# Reading side-chain edits in a minibinder for an MliC family protein

The target is an MliC family protein from Paracoccaceae.

Target sequence: MKRVAALMASGALASGAWAQEPATVPLDYQCENGARFALALDRQDDLIYGAILGRPVLLEHVISGSGARYAERDAADRGGRYELWMKGDEAMLNWTTGEDSLTLLSGCRIVE

Starting binder: QQKYTLEEALRYKKEGSKLMEKLRKRKKDAPESAKNVMDAFIKNLEEMIEEMLEEALEAELEQ

Here is the predicted structure of the unmutated complex.
């Protein structure tokens, strides 16, 4: 009887099954005013990054009471910081200065 | 409008280079749409770091 063959099949199955969830997820948004932007979520490090208006952005997870909120950590060269607020399949892109917040884009949804 | 010292610019270069190296490795297994975003981020970050260093060095030499 071929008991060794069963062990080989088990090893092959383990190798193939882990690839079903990528560590990096595209976030390709289109907003209610027609604007579109694309970011990437790094699930391993819990970061969002990409380019907005030709500028690199790196957004870190911030504690939020509702939804998921990611914001730039460093002081921006323009006196404020980008913030992405995600709830369900919708998002808003904000510009924050200290405690104040200005919504730049709203009604943003992932597109395919 | 924010100015960076040479020390700060070098710190951004060090941390940015580490992040970009990690992303280049991670890109190999990423979906194609994520690869495009990762490439755009890396390109713009490299350009920003070069600009920061150039500006910081110029400011240091003008003092």
């Amino acid at each position: 009887m071929k008991r060794v063959a069963a062990l080989m099949a088990s090893g092959a199955l383990a190798s193939g099954a882990w690839a079903q969830e990528p560590a990096t997820v595209p976030l390709d948004y289109q907003c209610e005013n027609g604007a579109r932007f694309a970011l990437a979520l790094d699930r391993q490090d819990d970061l969002i990054y990409g380019a907005i208006l030709g500028r690199p952005v790196l957004l870190e997870h911030v504690i939020s009471g509702s939804g998921a909120r990611y914001a730039e950590r460093d002081a921006a060269d323009r006196g404020g910081r980008y913030e992405l607020w995600m709830k369900g399949d919708e998002a808003m892109l904000n510009w924050t200065t200290g405690e104040d917040s200005l919504t730049l884009l709203s009604g943003c949804r992932i597109v395919e | 409008q924010q100015k960076y010292t040479l020390e700060e610019a070098l710190r951004y270069k060090k941390e940015g280079s580490k992040l970009m190296e990690k992303l280049r490795k991670r890109k190999k297994d990423a979906p194609e749409s994520a690869k495009n975003v990762m490439d755009a981020f890396i390109k713009n970050l490299e350009e920003m770091i070069e600009e920061m260093l150039e500006e910081a060095l110029e400011a240091e030499l003008e003092q």

All structures and outcomes here are computed predictions, and none has been checked by experiment.

## 1. p.Tyr12Lys

This variant outperforms the starting design in silico. Tyr12, in the binder's first helix, hydrogen-bonds to target Asp74, whereas lysine makes no lasting contact. That bond is evidently dispensable, though the contacts do not explain the gain. The variant becomes the template, the best design so far, on which the next edit is made.

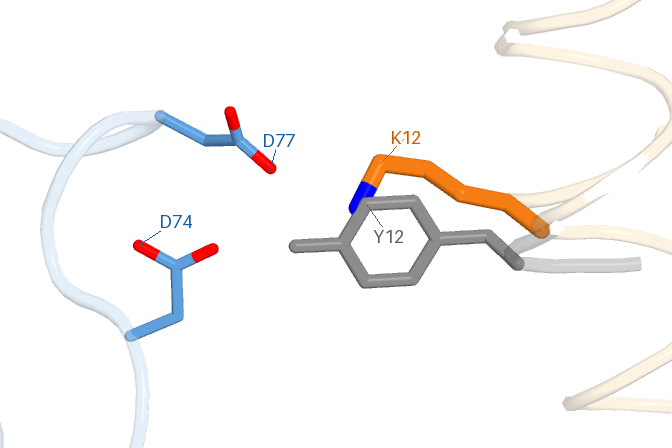
Close-up of p.Tyr12Lys with target Asp74 and Asp77, showing the old side chain in gray, the new one in orange and target residues in blue. The close-ups each come from a single predicted structure, whose polar contacts are dashed; the discussion ignores those that don't recur across predictions.

## 2. p.Asn44Ala

The edit is predicted to improve binding and joins the template. In helix 2, Asn44 rests against target Gly54 and Pro56, while alanine meets Arg55 and Pro56. Binder Arg26 also stops packing against target Asp42. A small, helix-favoring residue may let the helix settle more comfortably against this strand.

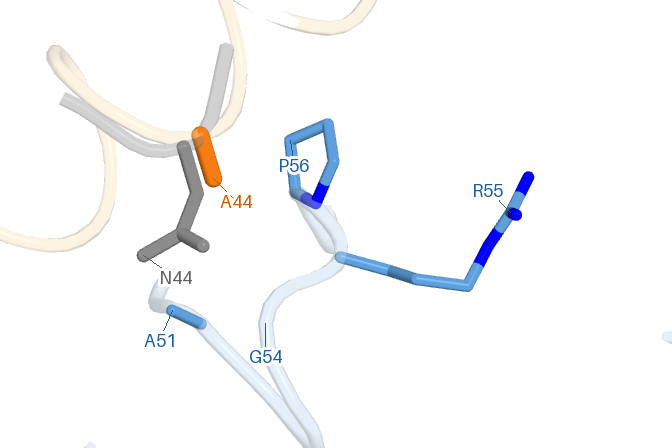
The p.Asn44Ala edit beside target Ala51, Gly54, Arg55 and Pro56.

## 3. p.Val37Ala

The modelled interface deteriorates sharply, so valine stays. From helix 2, Val37 covers target Ala38, Leu39 and Ala40, but alanine no longer reaches Ala38. Added contacts from binder Arg26 to target Asp42 and binder Ala30 to target Thr24 do not compensate. Valine's branches probably fill space above the target's short side chains.

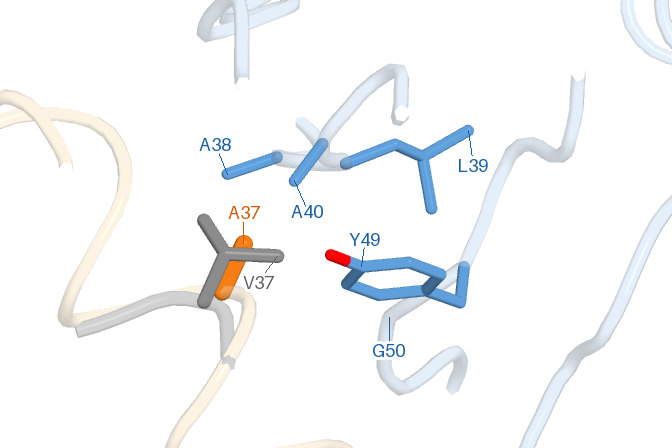
The p.Val37Ala edit with target Ala38, Leu39, Ala40, Tyr49 and Gly50.

## 4. p.Leu23Phe/p.Ala30Val/p.Phe41Leu

This variant comes out far behind in the prediction and is set aside. In the template, Leu23 of helix 1 touches target Tyr49, loop residue Ala30 grazes target Thr24, and Phe41 of helix 2 spans target Tyr49, Gly50, Pro56 and Val57. The variant cannot be placed reliably on the target. Crowding and lost aromatic packing are both plausible, but the edits cannot be judged separately.

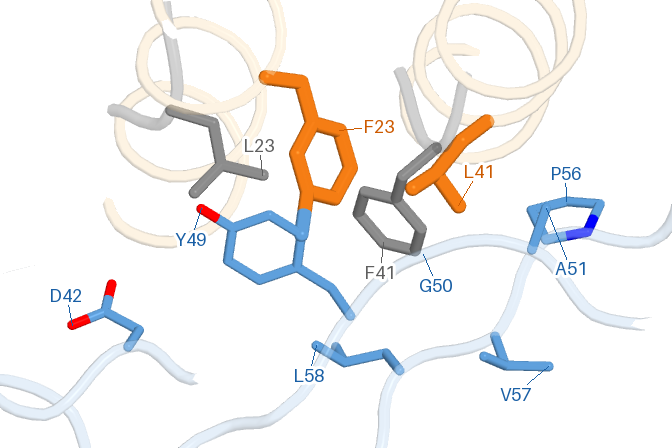
The p.Phe41Leu and p.Leu23Phe edits with target residues including Asp42, Tyr49, Gly50 and Pro56.

## 5. p.Gln1Ser/p.Arg26Lys/p.Pro31Asp

Together these edits are predicted to improve binding, and all enter the template. Serine gives up the N-terminal glutamine's faint contact with target Asp77. In helix 1, lysine keeps arginine's salt bridges to target Asp42 and Asp45 and its hydrogen bond to Gln44.

In the binder's loop, Asp31 retains proline's contact with target Pro22, adds Pro26 and forms a backbone hydrogen bond with Thr24. Binder Asp29 now pairs its backbone with target Ala23, while binder Ala30 and Ala34 settle against target Thr24 and Val25, respectively. Replacing proline supplies a backbone NH and may enable this pairing, although no edit is tested alone.

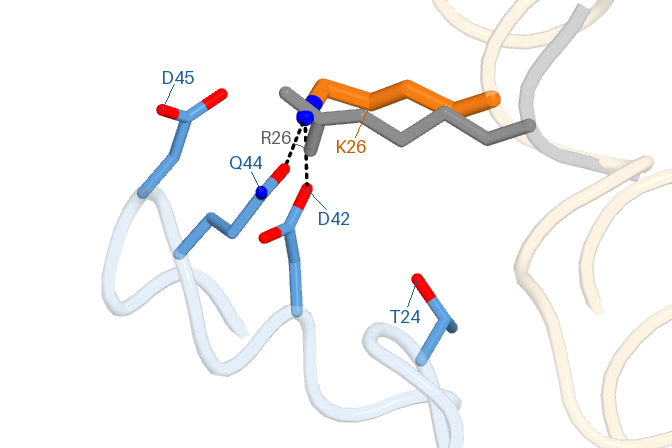
The p.Arg26Lys edit with target Thr24, Asp42, Gln44 and Asp45.

## 6. p.Lys26Arg/p.Ala34Ser/p.Met38Ser

The variant underperforms heavily in silico and is dropped. No dependable bound arrangement emerges. In the template's helix 2, Ala34 lies against target Thr24, Val25 and Pro26, and Met38 against Thr24 and Tyr49. Since arginine at binder position 26 made the same salt bridges as lysine in earlier designs, suspicion falls on the serines, which put hydroxyls into largely nonpolar packing.

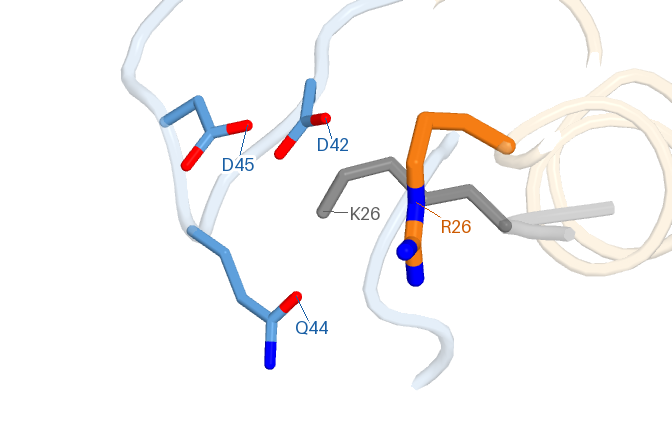
The p.Lys26Arg edit, with the variant overlaid on the template's pose, near target Asp42, Gln44 and Asp45.

## 7. p.Met38Phe/p.Phe41Gln/p.Leu45Ile

These edits are predicted to impair binding severely, and none is kept. The model finds no trustworthy placement. All alter the face of helix 2 that covers target Tyr49 and Pro56: a rigid ring replaces flexible Met38, a polar amide replaces Phe41, and a β-branched residue replaces Leu45, which touches Pro56. Any of these could upset the fit.

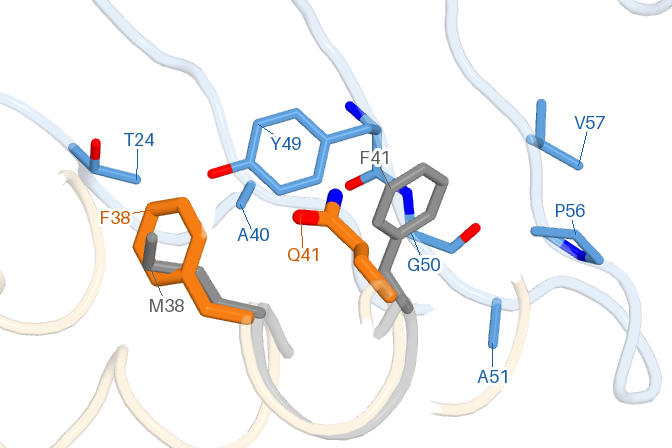
The p.Phe41Gln and p.Met38Phe edits, overlaid on the template's pose, with target residues including Thr24, Tyr49 and Pro56.

## 8. p.Asp31Val

Valine leaves the design far behind in the prediction, so the template stands. Asp31 touches target Pro22 and Pro26 and bonds to the Thr24 backbone, whereas the variant's position on the target is uncertain. Valine also has a backbone NH, so that alone is insufficient. A short polar side chain may better support the turn into helix 2.

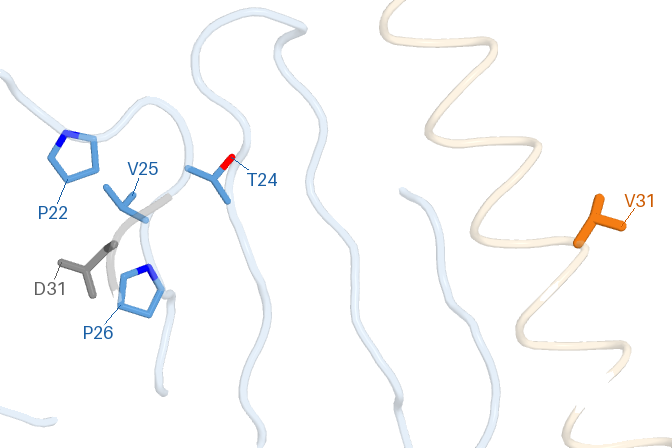
The p.Asp31Val edit, overlaid on the template's pose, with target Pro22, Thr24, Val25 and Pro26.

## 9. p.Ala44Leu

The variant underperforms in silico, and alanine remains. Binder Ala44 now touches just target Pro56, and leucine extends to Gly54, as the original asparagine did. Both larger residues fare worse than alanine, which suggests that room is limited here.

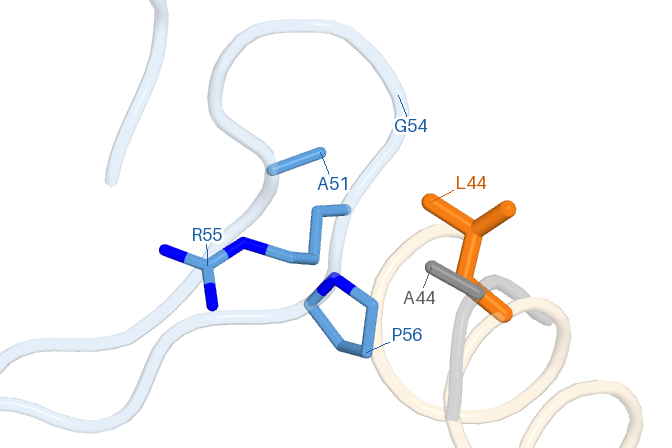
The p.Ala44Leu edit beside target Ala51, Gly54, Arg55 and Pro56.

## 10. p.Met48Glu

Predicted binding is essentially unchanged, and the template keeps methionine. Glutamate preserves this helix 2 position's contact with target Pro56 and adds a salt bridge to Arg78, while binder Ala44 gains target Arg55. However, the new carboxylate also approaches target Asp77, so attraction and repulsion may cancel.

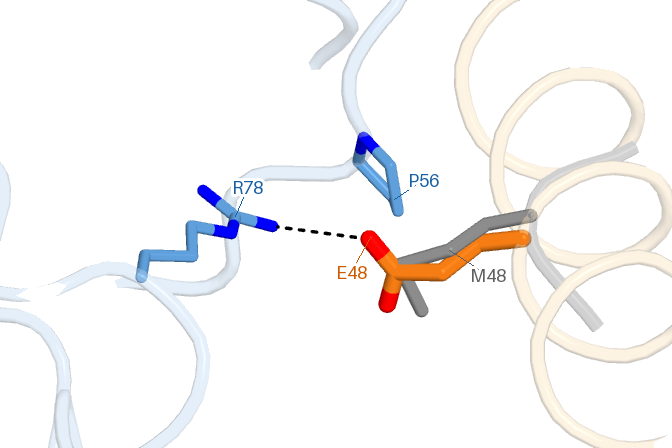
The p.Met48Glu edit with target Pro56 and Arg78.

## 11. p.Ala40Arg

This variant comes out about level in the prediction and is not adopted. Binder Ala40, in helix 2, only brushes target Ala51, and arginine only brushes Ala38 and Ala51. The position appears peripheral, with room for a long charged side chain but no partner for it.

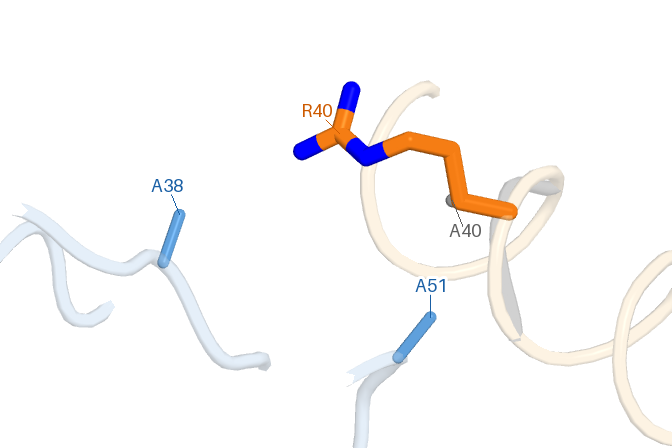
The binder's p.Ala40Arg edit near target Ala38 and Ala51.

## 12. p.Phe41Val

The edit is predicted to impair binding greatly and is rejected. In the template, Phe41 stretches across target Tyr49, Gly50, Pro56, Val57 and Leu58. With valine, no reliable complex is modelled. This single edit suggests that hydrophobicity alone is insufficient: a broad ring can probably cover the space over Gly50 that a short side chain leaves empty.

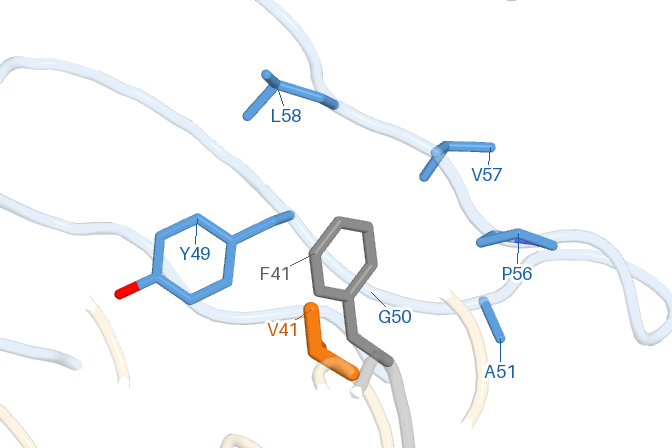
The p.Phe41Val edit with target Tyr49, Gly50, Ala51, Pro56, Val57 and Leu58.

## 13. p.Ala44Ile

The modelled interface deteriorates markedly, and alanine is again retained. Isoleucine reaches target Gly54 and Arg55 as well as Pro56, but binder Phe41 loses target Leu58. Branching close to the backbone may nudge the helix away, which would explain why isoleucine costs more than leucine.

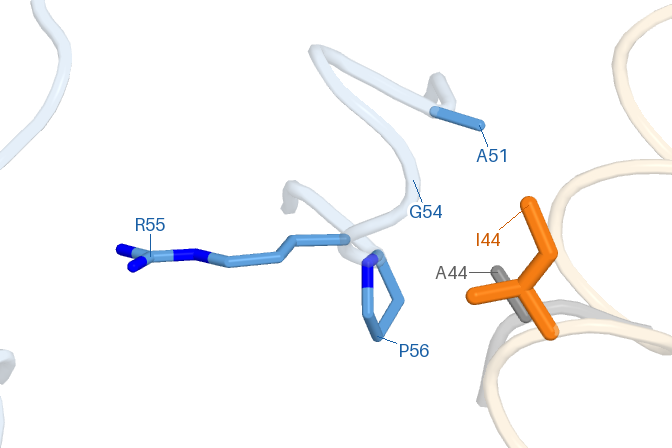
The p.Ala44Ile edit beside target Ala51, Gly54, Arg55 and Pro56.

## 14. p.Lys22Arg/p.Leu23Glu/p.Ala30Met

The combination underperforms badly in silico and is discarded. In helix 1, arginine preserves Lys22's salt bridge to target Asp45, and in the loop methionine still touches target Thr24. Glutamate, however, trades Leu23's contact with target Tyr49 for a place near Asp42 and Asp45. The binder shifts, losing its hydrogen bonds to target Gln44 and Ala23 and its contact with Pro22. Charge repulsion is a likely contributor, though it is not isolated.

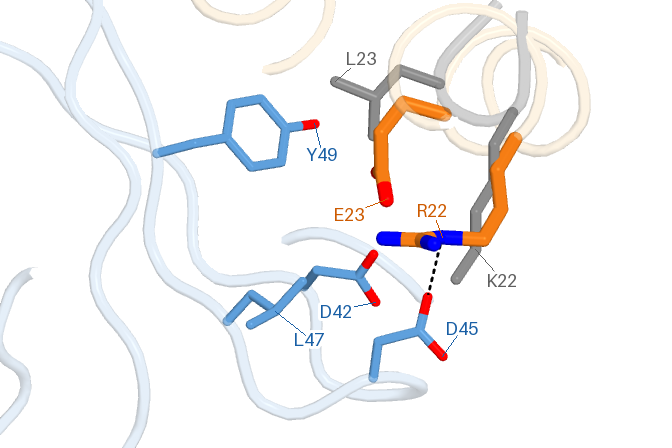
The p.Leu23Glu and p.Lys22Arg edits with target Asp42, Asp45, Leu47 and Tyr49.

## 15. p.Lys22Glu/p.Ala30Val/p.Phe41Met

This variant falls far behind in the prediction, leaving the template unchanged. Glutamate forfeits the salt bridge to target Asp45, and valine keeps the contact with target Thr24. Methionine holds target Tyr49 and Gly50 but misses Pro56, Val57 and Leu58. Although binder Ala44 gains target Arg55, the links to target Gln44, Ala23 and Pro22 disappear. Charge reversal and reduced packing may both contribute.

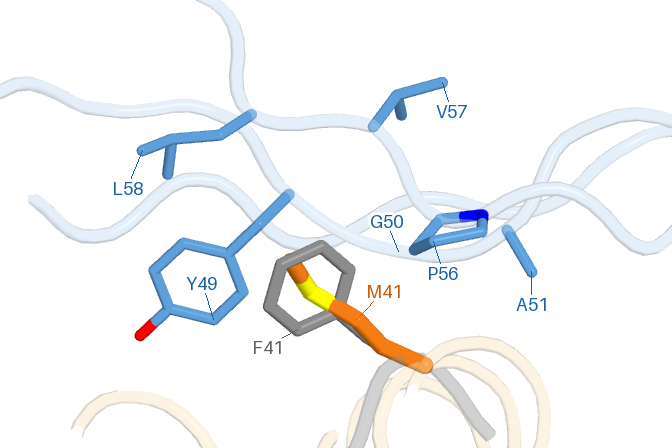
The p.Phe41Met edit with target Tyr49, Gly50, Ala51, Pro56, Val57 and Leu58.

## 16. p.Asp31Tyr

Tyrosine is predicted to impair binding substantially, so aspartate stays. It keeps the backbone bond to target Thr24 and the contacts with Pro22 and Pro26, and even adds Val25. These contacts do not explain the loss. As with valine, the cause may lie in the loop's own conformational preferences.

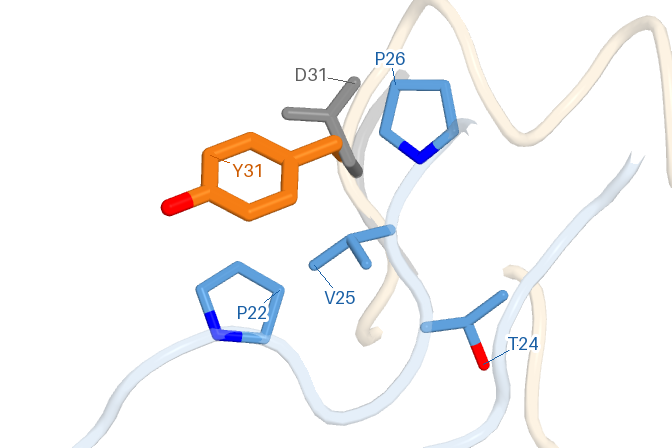
The p.Asp31Tyr edit with target Pro22, Thr24, Val25 and Pro26.

## The final design and what the target wants

The best design is variant 5, carrying p.Gln1Ser/p.Tyr12Lys/p.Arg26Lys/p.Pro31Asp/p.Asn44Ala. It far outperforms the starting design in silico, and its interface is modelled with confidence.

Final binder: SQKYTLEEALRKKKEGSKLMEKLRKKKKDADESAKNVMDAFIKALEEMIEEMLEEALEAELEQ

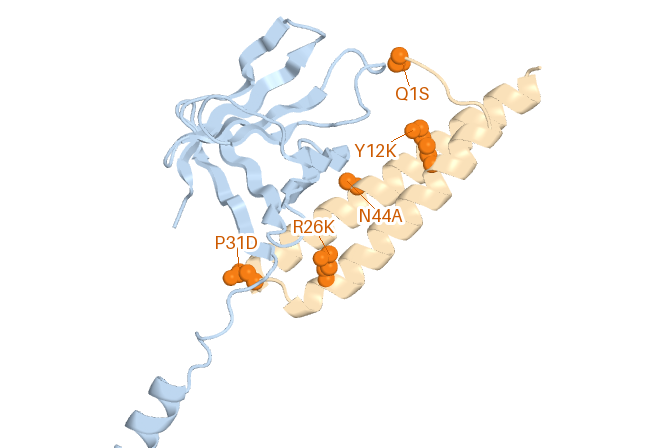
The whole final complex, with the target in pale blue, the binder in pale orange and side chains that differ from the start as orange spheres.

The predictions favor a closely fitted, nonpolar face on helix 2. Binder position 41 wants a broad aromatic ring over target Tyr49, Gly50 and Pro56 to Leu58. Position 37 wants valine's bulk over target Ala38 to Ala40, and position 44 a small residue beside target Pro56. Binder Ala34, Met38 and Leu45 complete this face, with Leu23 from helix 1, although these are tested only in combinations.

Around that core, the favored design places positive side chains at binder positions 22 and 26, facing the target's acidic patch of Asp42 and Asp45. Its loop pairs with the backbone of target Ala23 and Thr24, with aspartate preferred over valine or tyrosine at binder position 31. Binder positions 40 and 48 accept the charged residues tried without benefit, and position 12 needs no target contact.

The predictions argue against shrinking Val37 or Phe41, enlarging Ala44 and, less directly, placing negative charge near the acidic patch. An added contact is no guarantee of a better predicted fit.